A glutamate on a β-strand stands out at this site, a negative charge among leucine, alanine and valine side chains, with a helix close by. It belongs to the target, NADH dehydrogenase [ubiquinone] 1 alpha subcomplex assembly factor 3 from Micromonas.

Target sequence: MGAGGSSVIDTYTERGFVVGGVEHRGSVFLYQDMTLLWKVKDIAEVTQASLTAAHALRPPPDLLIVGCGARIGALPRETAEFFRDGETAVEVLDTPNAVATYNILVQEGRSVAAAMILPRTEG

Starting nanobody: EVQLQESGGGLVQAGGSLRLSCAASGSISSYSMIGWYRQAPGKQREVVAVILRFGSTGYVDSVKGRFTISRDNAKNTVYLQMNSLKPEDTAVYYCNVRDWRVPGYSEWGKGTLVTVSS

Predicted complex (target, then binder):
């Protein structure tokens, strides 16, 4: 009986994200009750191609939150332009704030997906 | 481009209350999300509370039940009511607006310092 809703991100480490009590090693893509491993490790690697799953989502989410790592960064210009006029808005935040914002929006019932890169500190 | 100015910060003892205001130079009613963030010394700026375009609000766990975000569109002002303040709430508080129709768009205020003494 309960309808499947979006899962929050329980926690994360240097190695992965815990979603619904299950650890996923590496970067993740989340929408509704689906969690996929995402091979992107750095914001500079984010392209239209690496976000193909986000573009193909049905129903399309209102918002995609991209967690770009330990420090705030920006999508490559070409990637940002690809999403400009689409149905899904894209917001880039550092991963700690991206996780917090994603969880807030999921708990408020918003149509949101997430693409989260691990927050690795530069040594 | 909207300009944001926070006020209402100050020194308060633990258990006390403060109300922060964020005055905008223009209309705030159409922004997708308006938020309060805070930055403690030596730490990154972190989200505290958000209010969405149509009024839904959300909070990080550490402030739920103690903080309330609200807005007055007629006055172009956003508020953060902070009750039961703890020393851990000490930070510079910033307001922020986002318009998801413009990729990457956000504007930040200048910040207001809140110091909570034990």
């Amino acid at each position: 009986m309960g309808a499947g809703g979006s899962s929050v991100i329980d926690t994360y480490t240097e190695r992965g994200f815990v979603v619904g009590g299950v650890e996923h090693r590496g970067s993740v893509f989340l929408y509704q009750d689906m969690t996929l491993l995402w091979k992107v490790k750095d914001i500079a690697e984010v392209t239209q191609a690496s976000l193909t799953a986000a573009h193909a989502l049905r129903p399309p989410p209102d918002l995609l939150i991209v967690g770009c790592g330990a420090r705030i960064g920006a999508l490559p210009r070409e990637t940002a332009e690809f999403f400009r006029d689409g149905e899904t808005a894209v917001e880039v935040l550092d991963t700690p704030n991206a996780v917090a914002t994603y969880n807030i929006l999921v708990q408020e019932g918003r149509s949101v997906a997430a693409a989260m890169i691990l927050p690795r500190t530069e040594g | 481009e909207v300009q944001l100015q926070e006020s209402g910060g100050g020194l308060v003892q633990a258990g006390g209350s403060l109300r922060l205001s964020c005055a905008a130079s223009g209309s705030i009613s159409s922004y997708s999300m308006i938020g309060w963030y805070r930055q403690a010394p030596g730490k990154q700026r972190e989200v505290v509370a958000v209010i969405l375009r149509f009024g839904s609000t959300g909070y990080v766990d550490s402030v739920k039940g103690r903080f309330t975000i609200s807005r007055d569109n007629a006055k172009n002002t956003v508020y953060l009511q902070m009750n039961s303040l703890k020393p851990e709430d000490t930070a510079v508080y910033y307001c922020n607006v986002r318009d998801w129709r413009v990729p990457g768009y956000s504007e930040w205020g200048k910040g207001t310092l809140v110091t909570v003494s034990s």

Every structure here is computed, and every binding outcome is inferred from those models without measurement. Numbering runs sequentially along each chain rather than by an antibody scheme. Swaps are always in the binder, and each candidate is compared with the parent, the best design so far.

What happens with V50H and Y59G in CDR2, plus R101D in CDR3?

Prediction: Binding is greatly reduced. In the parent, binder V50 and Y59 graze I104 on the target helix, and binder R101 grazes target R84. The candidate has no reliable pose, so contacts cannot show which swap is responsible.

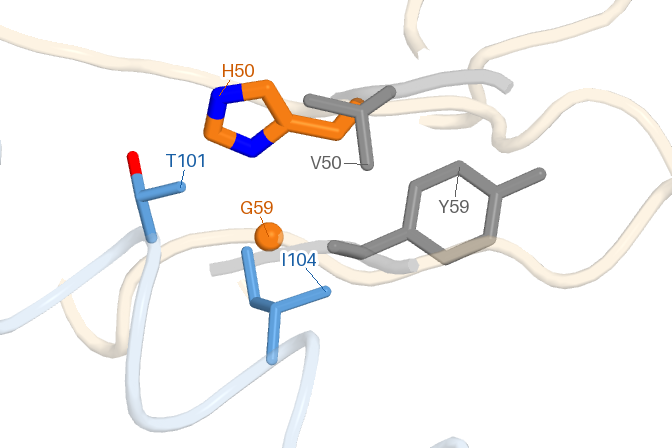
V50H and Y59G are shown with target T101 and I104, with old side chains gray, new ones orange and target residues blue. Only one of the repeated predictions is pictured each time, with dashes for its possible hydrogen bonds; the discussion ignores those that don't recur across predictions.

How does L52R in CDR2 fare alongside Y105L in CDR3?

Prediction: The pair sharply reduces binding. Binder L52 rests against target L105 and R110, while binder Y105 has no lasting contact. An arginine at 52 could lose that hydrophobic fit and repel target R110, though no dependable pose emerges to confirm it.

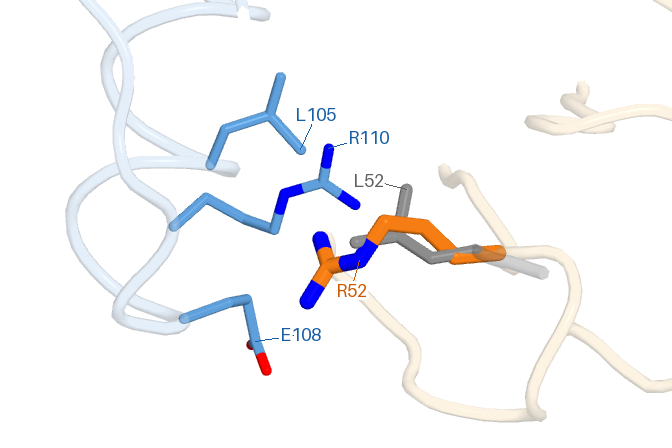
L52R is shown with target L105, E108 and R110.

What does T57G do on its own?

Prediction: Binding is improved, and this candidate becomes the parent. Threonine and glycine both only skim target E108, so contacts do not explain the gain. Glycine allows backbone angles that branched threonine resists, which may help CDR2 settle.

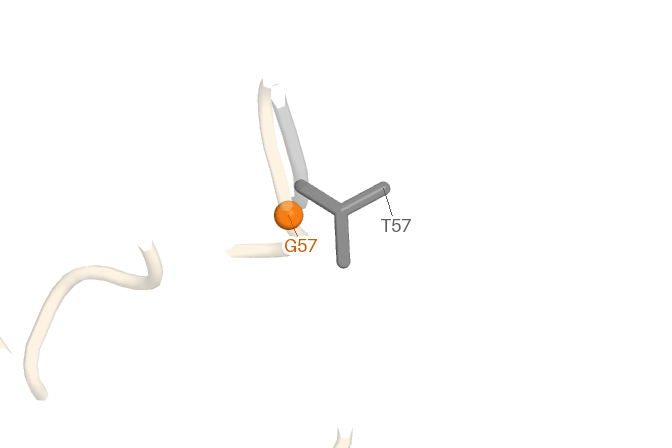
T57G is shown with no target residue near enough to draw.

What follows from G55M, G57F and G58M together?

Prediction: Binding is reduced by a wide margin. These CDR2 glycines lie lightly against the target, 55 at R110, 57 at E108, and 58 at I104 and E108. The candidate cannot be placed with confidence, perhaps because the large side chains crowd the helix or reshape the loop.

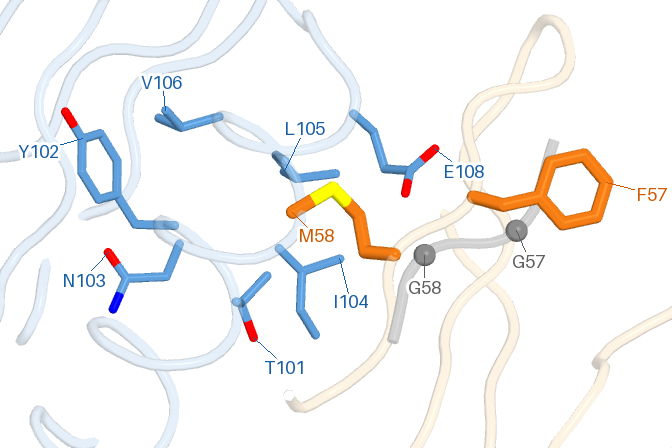
G58M and G57F, laid onto the parent's pose, are shown with target T101, Y102, N103, I104, L105, V106 and E108.

And if CDR3 takes W100F and P103W?

Prediction: These swaps reduce binding. Binder F100 still lies against target L63, A89 and E91, but lacks the ring NH that lets tryptophan hydrogen-bond to E91. Binder W103 keeps proline's contact with target A80 and adds L75 and V90. The lost bond may outweigh the extra packing, but neither swap is tested alone.

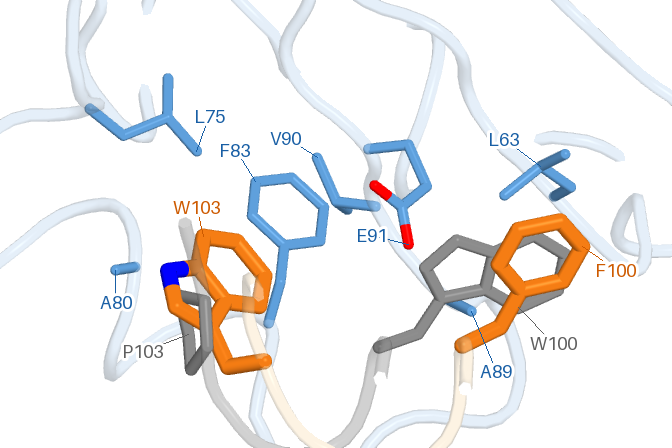
W100F and P103W are shown with target L63, L75, A80, F83, A89, V90 and E91.

Where do G57A, Y59H and R101M lead?

Prediction: Binding is reduced. Binder A57 still brushes target E108, H59 stays near target I104 but leaves Q107, and M101 gives up a faint contact with target R84. Binder Q44 gains a hydrogen bond to the target A70 backbone and binder V50 settles against target I104, so the contacts give no clear reason for the decline.

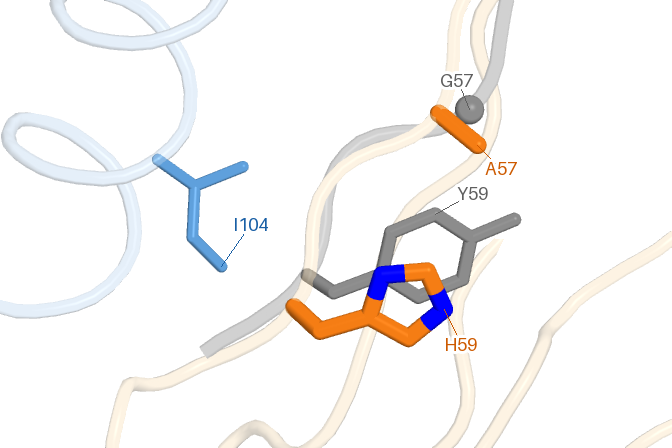
Y59H and G57A are shown with target I104.

What comes of S30G, G58A and R98N, one in each CDR?

Prediction: The combination improves binding, and all three swaps pass to the new parent. The pose shifts, and the methyl group of binder A58 meets target I104, a hydrophobic partner that glycine only grazed. Binder N98 trades arginine's salt bridge with target E91 for light contact along V90, E91 and V92. Binder position 30 has no steady contact either way.

Elsewhere, binder M33 gains packing and a backbone hydrogen bond with target E91, and binder S56 bonds to target R110. Binder W100 loses its packing against target L63 and A89 and its bond to E91. No single swap can claim this rearrangement.

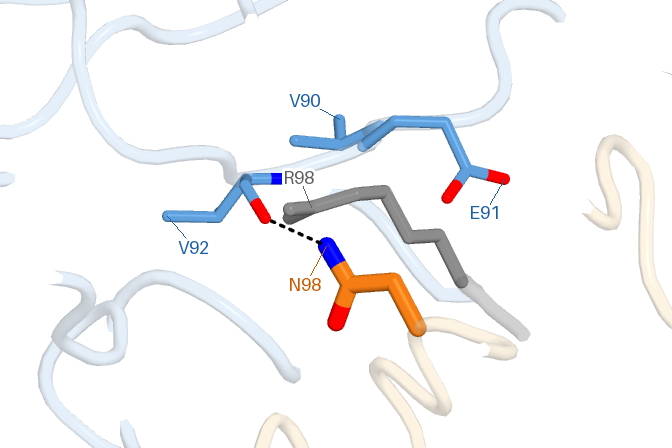
R98N is shown with target V90, E91 and V92, the old binder laid onto the new pose.

How does this parent respond to L52R, G104Y and S106P?

Prediction: Its binding is strongly reduced. The swaps alter binder L52 against target L105 and R110, binder G104 near target A74, and binder S106 against target I72. No trustworthy pose results. L52R is a recurring suspect, though again it has company.

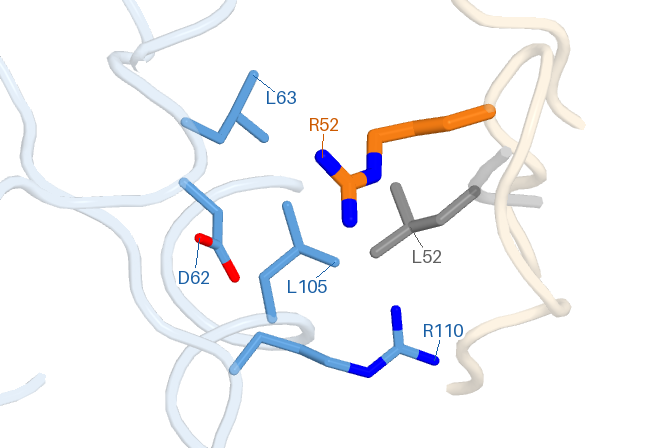
L52R is shown with target D62, L63, L105 and R110.

What about the charged swaps S32D, N98R and G104E?

Prediction: Binding is greatly reduced. In a shifted pose, binder R98 forms a salt bridge with target E91, and binder E104 another with target R84. However, binder D32 loses serine's light contacts, M33 lets go of target E91, and Y37 leaves target N97. The bridges, even with binder W100 back against target L63, apparently cannot compensate.

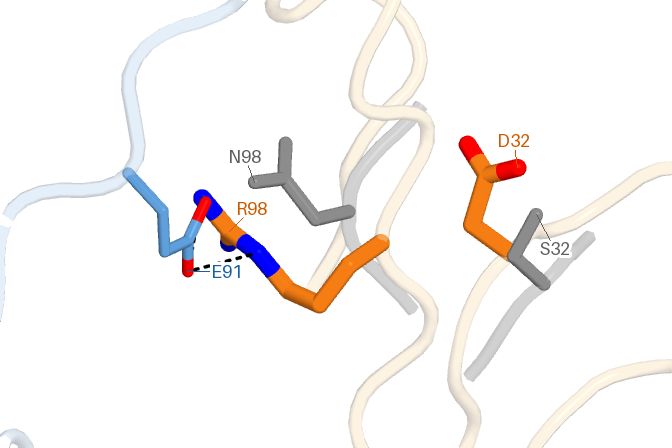
N98R and S32D are shown with target E91, the old binder laid onto the new pose.

What is the effect of S32N in CDR1 with F54S in CDR2?

Prediction: Improved binding makes this the parent, with both swaps kept. Binder S32 only skims target L63, A89 and E91, whereas the longer N32 sits against A89. Binder M33 loses its backbone bond to target E91, and binder position 54 has no stable contact before or after. The closer fit at 32 may help, but its share is unknown.

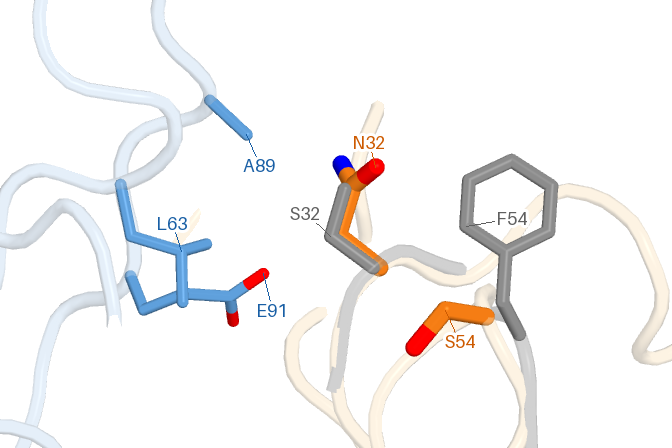
S32N and F54S are shown with target L63, A89 and E91.

How do A58G, N98R and G104E work out?

Prediction: They reduce binding steeply. Without its methyl group, binder position 58 merely brushes target I104 and E108, although binder V60 now reaches I104. Binder R98 keeps the hydrogen bond that the parent's N98 makes to the target V92 backbone and leans on target I72 and L93. Binder E104 finds no steady partner. Lost packing at 58 and a less comfortable CDR3 are both plausible causes.

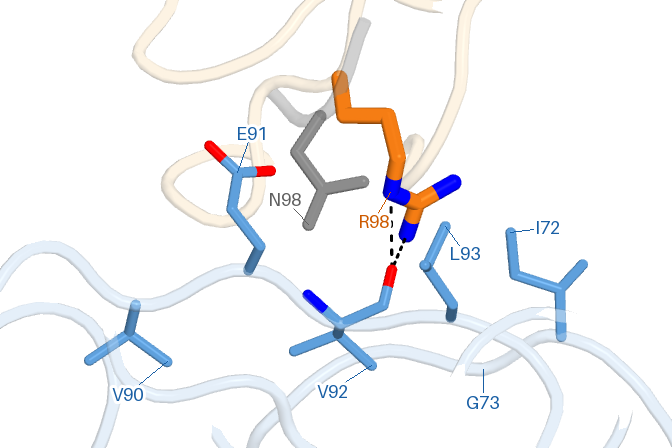
N98R is shown with target I72, G73, V90, E91, V92 and L93.

What if the candidate carries V50L, A58M and G104P?

Prediction: Binding is much reduced. Binder L50 presses on target T101, M58 moves from target I104 to L105 and E108, and P104 has no lasting contact. As the pose shifts, binder N32 exchanges target A89 for a bond to E91. Framework R45 and V47 of the binder lose their backbone bonds to target N97, though V47 gains helix packing. Extra bulk may be levering the binder out of position.

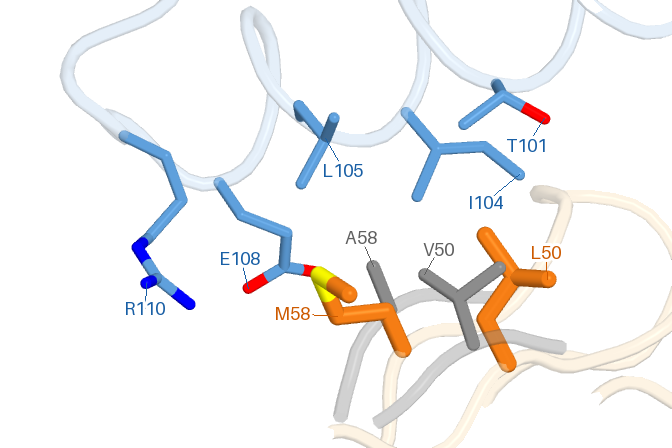
A58M and V50L are shown with target T101, I104, L105, E108 and R110.

What do G57T and N98R, both returns to starting residues, produce?

Prediction: The result is heavily reduced binding. In the parent, binder N98 nestles against target V92 and bonds to its backbone, while binder G57 skims target E108. No credible pose remains, which fits a preference for the smaller residues without separating their effects.

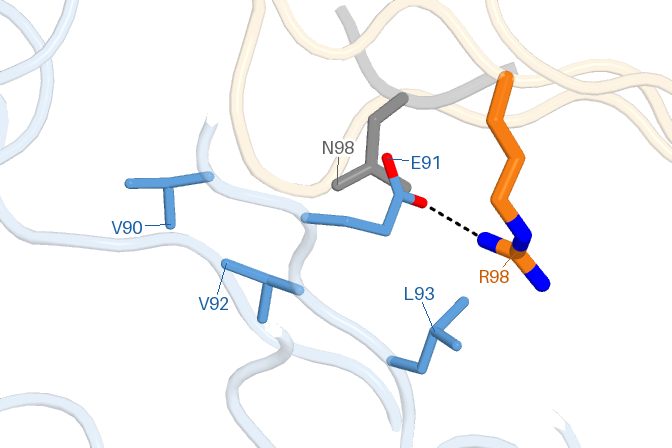
N98R is shown with target V90, E91, V92 and L93.

How does D99N fare alone?

Prediction: Binding is essentially unchanged, and the parent keeps D99. Neither side chain holds a steady contact with the target. Binder R101 comes close to the similarly positive target R84, with no evident net cost.

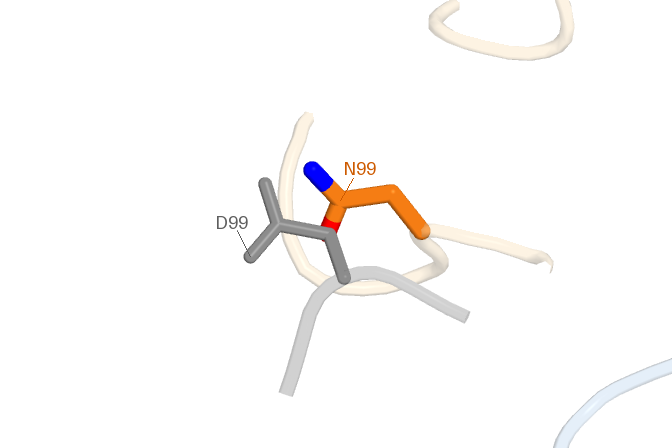
D99N is shown with no target residue near enough to draw.

What happens when L52Y accompanies G57T?

Prediction: Binding is severely reduced. The candidate has no reliable placement. Tyrosine may be too large for leucine's seat against target L105 and R110, but threonine at binder position 57 is already disfavored in a direct comparison with glycine and could account for some or all of the loss.

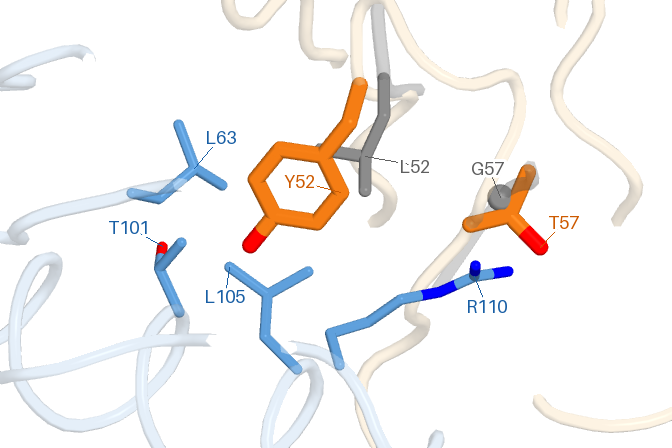
L52Y and G57T, laid onto the parent's pose, are shown with target L63, T101, L105 and R110.

Which design comes out best overall?

It carries S30G, S32N, F54S, T57G, G58A and R98N. Its predicted binding is greatly improved over the start, and its interface is modelled with confidence.

Final sequence: EVQLQESGGGLVQAGGSLRLSCAASGSISGYNMIGWYRQAPGKQREVVAVILRSGSGAYVDSVKGRFTISRDNAKNTVYLQMNSLKPEDTAVYYCNVNDWRVPGYSEWGKGTLVTVSS

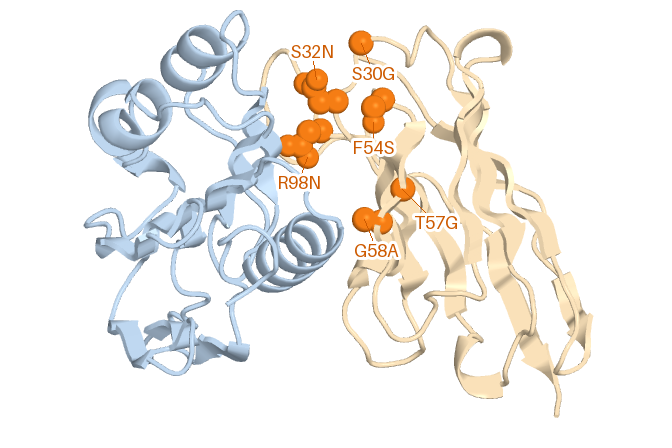
The whole final complex is shown with the target pale blue, the binder pale orange and side chains that differ from the start as orange spheres.

What does this target want from a binder?

Along the target helix, the predictions favor modest hydrophobic side chains: binder M33 on target T101 and the strand's E91, A58 on target I104, and L52 on target L105 and nearby R110. Binder S56 adds a hydrogen bond to that arginine. The binder framework holds target N97 through Y37 and the backbones of R45 and V47.

Along the target strand, they favor neutral amides, with binder N32 against target A89 and N98 bonded to the target V92 backbone. Aromatic residues complete the interface, binder W100 on target R84 and Y105 on target I72. Glycine at binder position 57 is the only gain traced to a single swap.

The predictions disfavor candidates with arginine or tyrosine at binder position 52, bulk at 57 or 58, arginine restored at 98, or a replacement for G104, though this evidence comes mostly from combined swaps. In these models, a salt bridge to target E91 is dispensable, and a close fit that preserves the framework's backbone bonds appears to matter more.